Scientist: The target is a DUF4440 domain-containing protein from Sphingomonadales: MGYTGPAEDRLAIRELIEAYADAVTRRDAEDWVACWAEDARWEMPDYPEFPPQTGRENIVNLWVSAMAQYPGIMFQAWPGAIEVEGDRAKVRCWTAEVYDQDGDTVRDRGAYEDECVKVDGRWLFSKRSFRNIHKQKQPRGA

The starting design is a 66-residue minibinder: NQFEDMMKAAEGNPELYAIAKAYEDKYKKNSGDKDDAKVTSKLMVELFSEIFKVLKKDPDFHPPFK

This is the structural model for those sequences.
Amino acid sequence: MGYTGPAEDRLAIRELIEAYADAVTRRDAEDWVACWAEDARWEMPDYPEFPPQTGRENIVNLWVSAMAQYPGIMFQAWPGAIEVEGDRAKVRCWTAEVYDQDGDTVRDRGAYEDECVKVDGRWLFSKRSFRNIHKQKQPRGA
Amino acid sequence: NQFEDMMKAAEGNPELYAIAKAYEDKYKKNSGDKDDAKVTSKLMVELFSEIFKVLKKDPDFHPPFK
Repeated sequence: MGYTGPAEDRLAIRELIEAYADAVTRRDAEDWVACWAEDARWEMPDYPEFPPQTGRENIVNLWVSAMAQYPGIMFQAWPGAIEVEGDRAKVRCWTAEVYDQDGDTVRDRGAYEDECVKVDGRWLFSKRSFRNIHKQKQPRGA
Repeated sequence: NQFEDMMKAAEGNPELYAIAKAYEDKYKKNSGDKDDAKVTSKLMVELFSEIFKVLKKDPDFHPPFK
């Protein structure tokens, strides 16, 4: 799976991923929740304590609670694959972020397995499933 | 209901289960009111915050919610 489907759709999906990452880095809840379809699903299977959240309101409630845990976050994300078929798409997205945690610098790497839908001419996430790949923490100044 | 989902997710951890149960009980007391959506959002944010406090006791816990 590489990059398939119309170029305009693939560009819009790449910009969706960039808008999401920008909103995380600014910790802007309004811009962040705008990336999600109304009935979207957010999953983190490696974290059974947090069952999947369905719907924008539930998704943003978890996210707002979580953003307190990421002072100074810089969040990067990019698609390694985009497959567009009509008004639906699948994306394999890689993530990397750095943030402060209690005097330590944290560097996490992950992946999103995404589904997107085109609604009224706009591409939105209909499902994001996150998995950790690598976690790294070291004392600040080390 | 989201609180019941959280209780199920916490069944293997007594401390997390107790927190989730407390918030489900708070929801039931408040859901007799007419404005359940706002009550649910407030209580879920509080519940998640309490869960983060417990999970952060493990120095290997990295929250995934980005």

Where do they meet?

Colleague: The binder's third helix lies between the target's Glu49–Pro51 loop and a target helix bearing Asn61, Ser65 and Gln69. Its tail reaches a pocket lined by the target's Tyr20, Trp42, Phe75, Glu97 and Tyr112. Every structure and binding effect here is computed, not measured.

Scientist: Take I51M+K66L. Binder Ile51 touches target Phe50, while Lys66 forms salt bridges with target Glu97 and Asp108. Does the mutant leave binding intact?

Colleague: Yes, and predicted binding improves, so it becomes the baseline, our best design so far. Met51 still touches Phe50. Leu66 keeps the backbone hydrogen bonds to target Tyr20 and Tyr112 and trades the salt bridges for Val24, Met67 and Ile73. Nonpolar packing may suit this pocket, though Met51 could contribute.

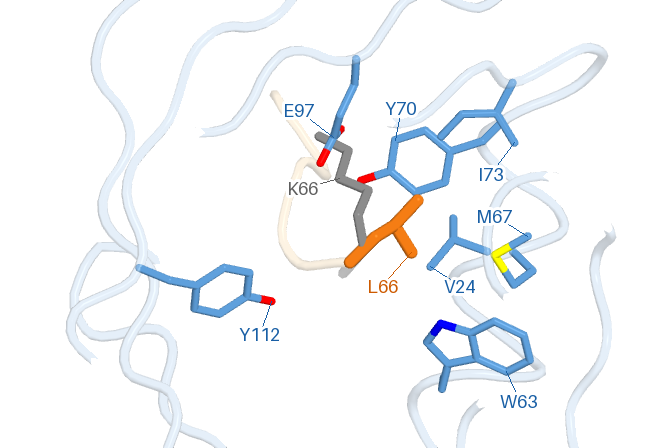
K66L, with the old side chain gray, the new one orange, and target residues including Val24, Met67 and Glu97 blue. Only one of the repeated predictions is pictured each time, with dashes for its possible hydrogen bonds; a bond that most other predictions lack is treated as absent in the text.

Scientist: In L16R+V45S, binder Leu16 starts against target Glu49, and Val45 against Asn61, with a backbone hydrogen bond to Ser65. Will the target be bound less tightly?

Colleague: Yes, less tightly, as modelled. Arg16 touches Glu49 without a salt bridge, and Ser45 loses the Ser65 bond. Both remove nonpolar bulk, which may be the cost.

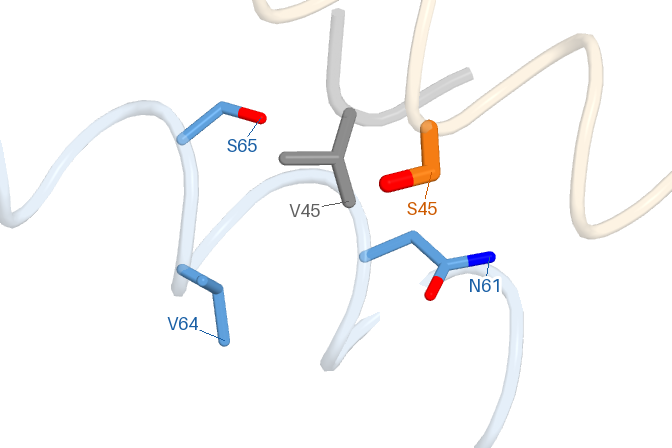
V45S beside target Asn61, Val64 and Ser65.

Scientist: Next is N13R+S41R+F61N. Binder Asn13 has no steady contact, Ser41 hydrogen-bonds to target Glu57 and Asn61, and Phe61 rests on Tyr47. Does this strengthen or weaken binding?

Colleague: It is predicted to weaken it. The arginines form salt bridges with target Glu49 and Glu57, but Ser41's hydrogen bonds go, and the new asparagine only grazes Tyr47. Charge pairing apparently fails to compensate.

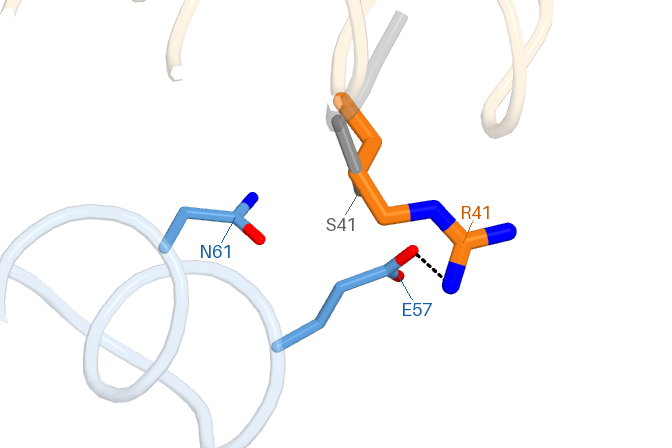
S41R with target Glu57 and Asn61.

Scientist: M44Q+V45I changes two binder residues that touch target Asn61. Does it bind more tightly than the baseline?

Colleague: No, predicted binding is essentially unchanged. Gln44 hydrogen-bonds to target Asn58 and Asn61, while binder Gln2 loses its bonds there, so one donor may simply replace another. Ile45 keeps valine's contacts.

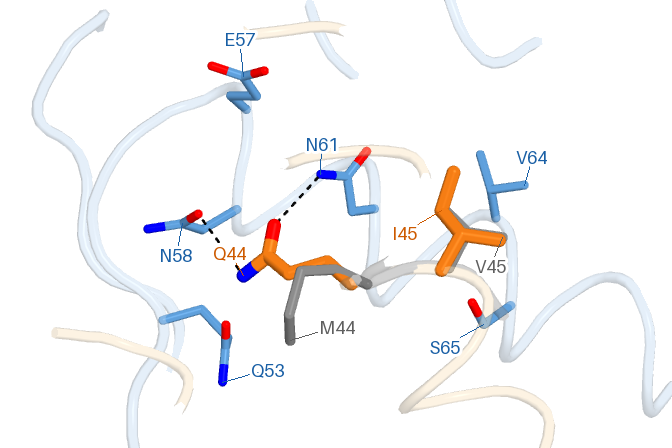
M44Q+V45I near target Asn58, Asn61 and Val64.

Scientist: Binder Phe65 sits among target Trp42, Met44, Tyr47, Phe50, Leu62 and Phe130. Does F65P outperform the baseline?

Colleague: No, it underperforms in the prediction. Proline retains only Tyr47 and Phe130, probably leaving a hydrophobic cavity underfilled.

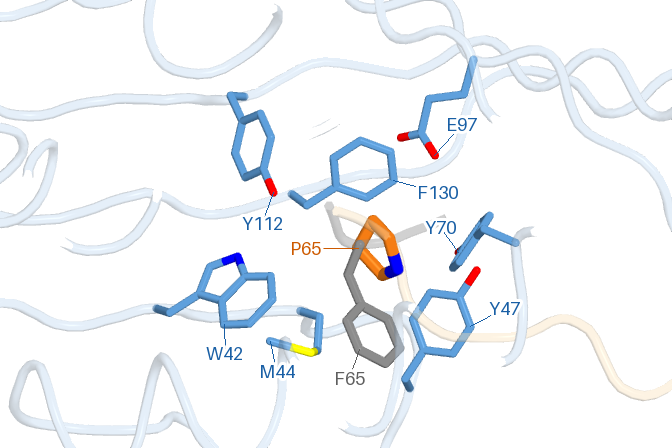
F65P amid target Trp42, Met44, Tyr47 and Phe130.

Scientist: Binder Phe61 touches target Tyr47, and its backbone bonds to Lys135. Claim: F61N alone makes a better binder. Agree or disagree?

Colleague: Disagree; it is computed to be about equal. Asparagine hardly reaches Tyr47, so the ring seems dispensable. That points to the arginines in the earlier triple mutant.

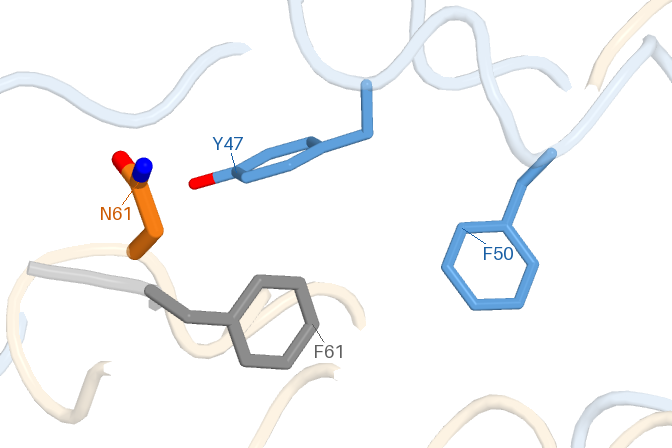
F61N near target Tyr47 and Phe50.

Scientist: Binder Pro63 lies against target Gln69 and Tyr70. Does P63I leave binding intact?

Colleague: Yes, essentially untouched in the model. Isoleucine keeps both contacts and the backbone bond to Tyr70, suggesting proline's rigidity is unnecessary here.

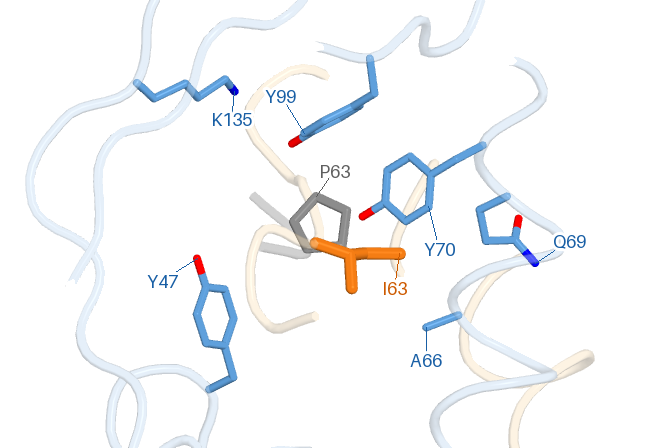
P63I beside target Gln69 and Tyr70.

Scientist: Binder Ala9 touches target Pro51. Will the target be held less tightly after A9F?

Colleague: Yes, a looser hold is predicted. The ring adds contact with target Phe50, so the contacts don't explain the loss. Crowding is one possibility.

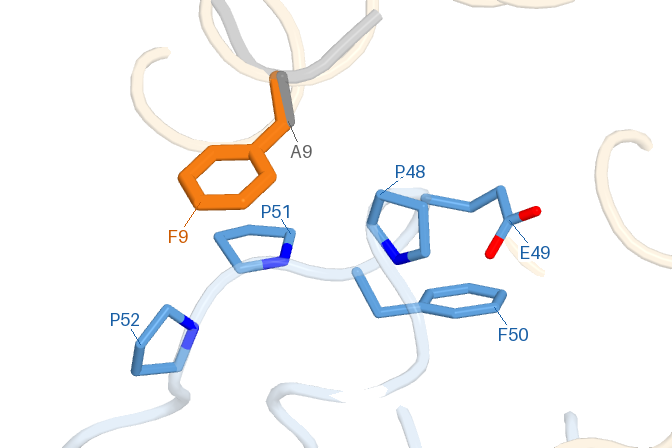
A9F by target Phe50 and Pro51.

Scientist: Binder Phe48 nestles against target Phe50, Asn61, Leu62 and Ser65. Is F48Y predicted to strengthen or weaken binding?

Colleague: Neither; it stays about the same. Tyrosine preserves the packing and hydrogen-bonds to target Gln53, perhaps only replacing a bond to water.

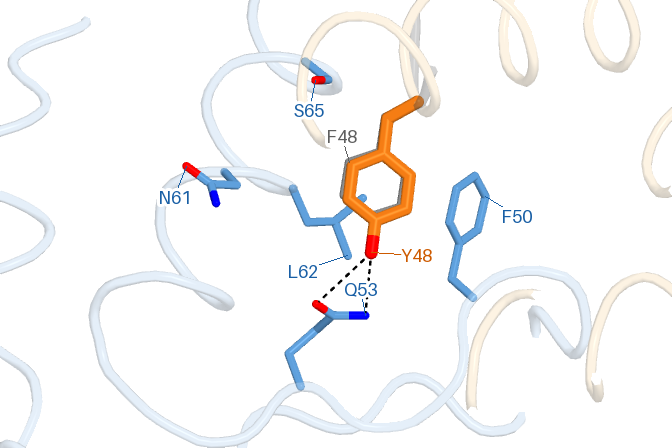
F48Y with target Phe50, Gln53 and Leu62.

Scientist: S41K, by itself, replaces the binder serine bonded to target Glu57 and Asn61. Is binding tighter than the baseline's?

Colleague: No, it is predicted to be weaker. Lysine loses both hydrogen bonds and merely brushes Asn61. Together with the arginine mutant, this suggests a short polar side chain fits better than a long positive one.

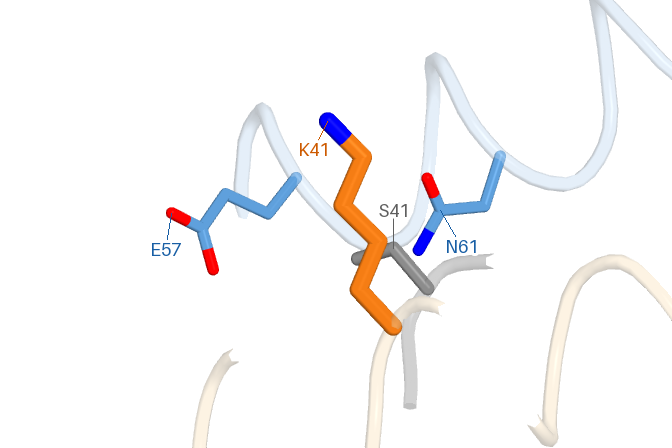
S41K near target Glu57 and Asn61.

Scientist: Binder Val45 contacts target Asn61 and Ser65. Does V45I alone outperform the baseline?

Colleague: No, they are expected to perform alike. The extra carbon reaches target Val64, apparently too small an addition to matter.

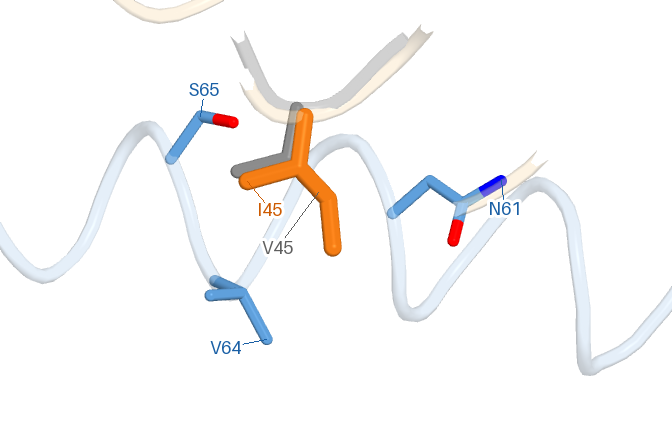
V45I alongside target Asn61, Val64 and Ser65.

Scientist: F48L+P59D replaces the binder's ring against target Phe50 and Leu62, and a proline that grazes Lys135. Suppose I claim it binds better?

Colleague: I disagree; it is predicted to bind worse. Leu48 keeps the same neighbours, and Asp59 gains a salt bridge with target Lys137. Leucine may fill the space less well, or losing proline may loosen the tail; the pair doesn't separate these.

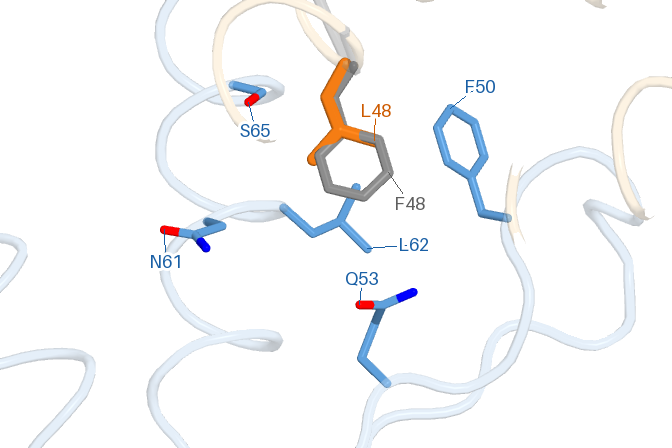
F48L with target Phe50, Asn61 and Leu62.

Scientist: Binder Met6 leans on target Pro51. Does binding survive M6T?

Colleague: Yes, and the prediction improves, making this the new baseline. Threonine scarcely touches Pro51, and no new contact explains the gain. A smaller side chain may let the helix settle more easily.

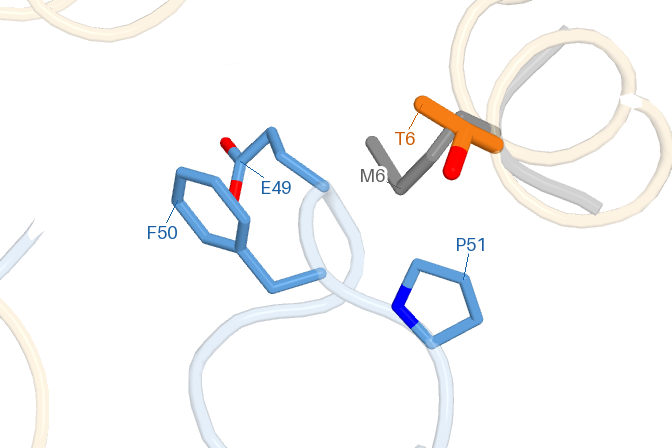
M6T by target Glu49, Phe50 and Pro51.

Scientist: Now V45I+P64S+L66I. Binder Val45 touches target Asn61, Pro64 touches Tyr47 and Phe50, and Leu66 meets Val24, Met67, Ile73 and Phe75. Will the target be bound less tightly?

Colleague: No, more tightly by prediction, and all three edits enter the baseline. Ser64 hydrogen-bonds to target Tyr47 and Asn132, and through its backbone to Tyr47 and Tyr70. Ile66 gives up Ile73 but gains Trp63, Ala66 and Tyr70, while Ile45 reaches Val64. Since V45I alone was neutral, the tail edits are the likelier cause, though neither is isolated.

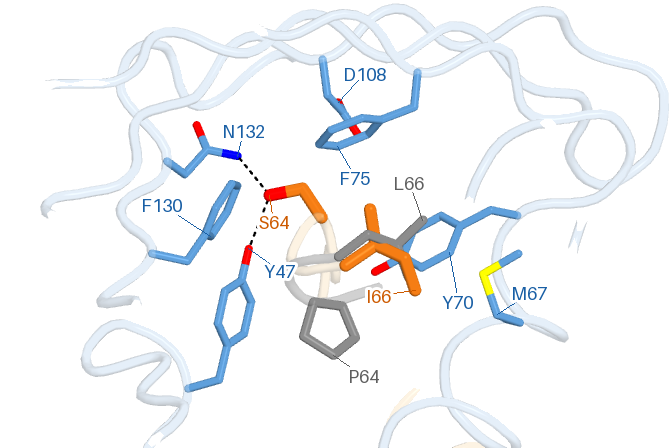
P64S+L66I among target Tyr47, Met67, Tyr70, Phe75 and Asn132.

Scientist: In A9R+L16Y, binder Ala9 starts on target Pro51 and Leu16 on Glu49. Does it strengthen or weaken binding?

Colleague: It is predicted to weaken it greatly. Arg9 bonds to the backbone of target Pro48, and Tyr16 still touches Glu49, so their contacts offer little explanation. As with A9F, extra bulk may crowd this loop.

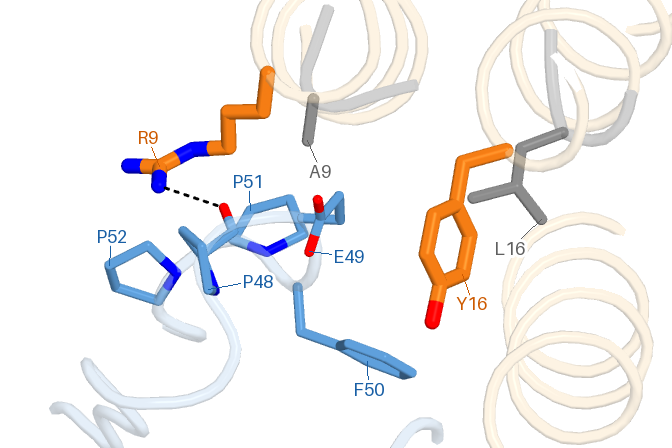
A9R+L16Y along the target loop from Pro48 to Pro52.

Scientist: Consider F52S+F61M+H62I. Binder Phe52 covers target Phe50, Ser65, Ala66 and Gln69, Phe61 touches Tyr47, and His62 hydrogen-bonds to Tyr47 and Asp108. Does the mutant bind more tightly?

Colleague: No, predicted binding is far weaker. All three replacements make only glancing contact. Position 61 tolerated asparagine, so losing Phe52's packing, His62's bonds, or both probably matters most.

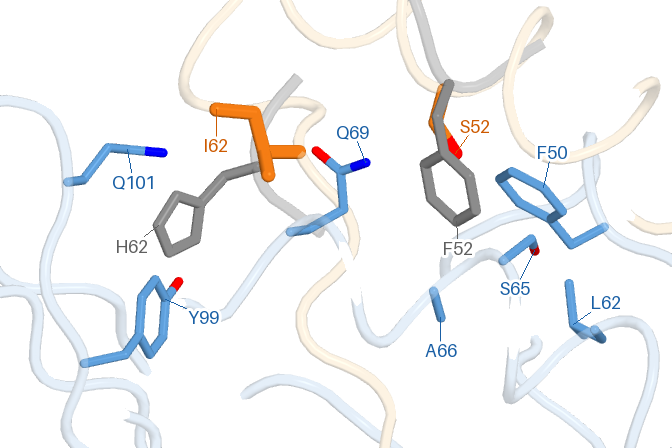
F52S+H62I near target Phe50, Ala66, Gln69 and Gln101.

Scientist: With A37K+I66K, binder Ala37 starts just within reach of target Glu57, and Ile66 sits among Val24, Trp63, Met67 and Phe75. Does it outperform the baseline?

Colleague: No, it is predicted to underperform. The lysines form salt bridges with target Glu57 and Glu97, but position 66 loses Trp63, Ala66 and Met67. Burying a charge probably costs more than pairing repays, consistent with the first mutant, though Lys37 may share the blame.

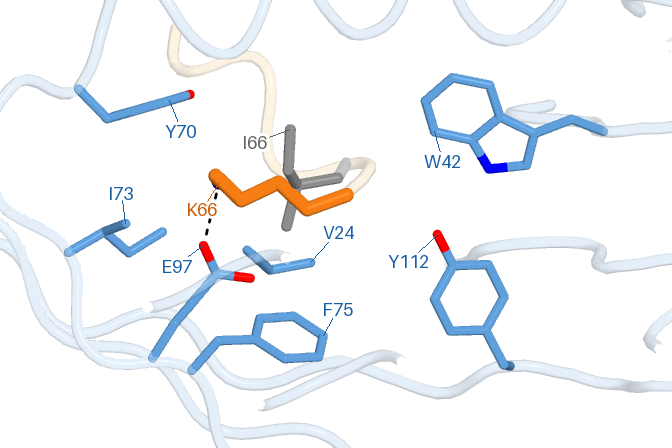
I66K with target Val24, Phe75, Glu97 and Tyr112.

Scientist: Which design comes out best?

Colleague: The one carrying M6T+V45I+I51M+P64S+K66I, predicted to bind far better than the start: NQFEDTMKAAEGNPELYAIAKAYEDKYKKNSGDKDDAKVTSKLMIELFSEMFKVLKKDPDFHPSFI

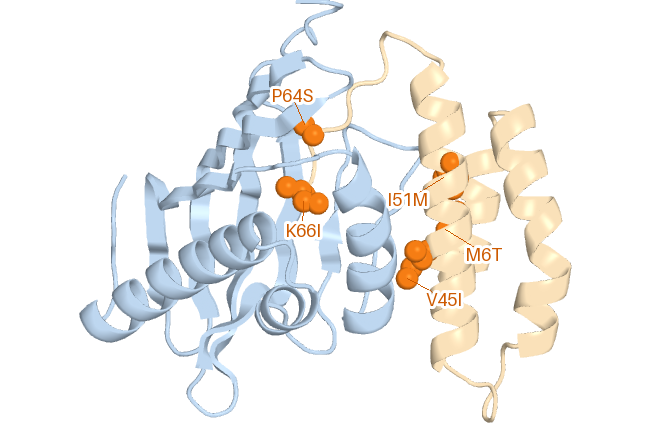
The final complex, with the target pale blue, the binder pale orange and side chains that differ from the start as orange spheres.

Scientist: So what does this target want from a binder?

Colleague: The predictions favor a tail that fills the pocket, with phenylalanine at binder position 65 and probably a branched nonpolar residue at 66, whose backbone bonds to target Tyr20 and Tyr112. His62 and Ser64 supply hydrogen bonds nearby, though neither is tested alone. On the third helix, they favor serine at 41, valine or isoleucine at 45, and aromatic rings at 48 and 52 against target Phe50. Small residues suit binder positions 6 and 9, beside target Pro51, while 61 and 63 appear tolerant. Avoid bulk at 9, shrinking the central aromatics, and long positive side chains at 41 or 66. Every mutant in which an edited residue gains a salt bridge is predicted to bind worse, though each carries several edits.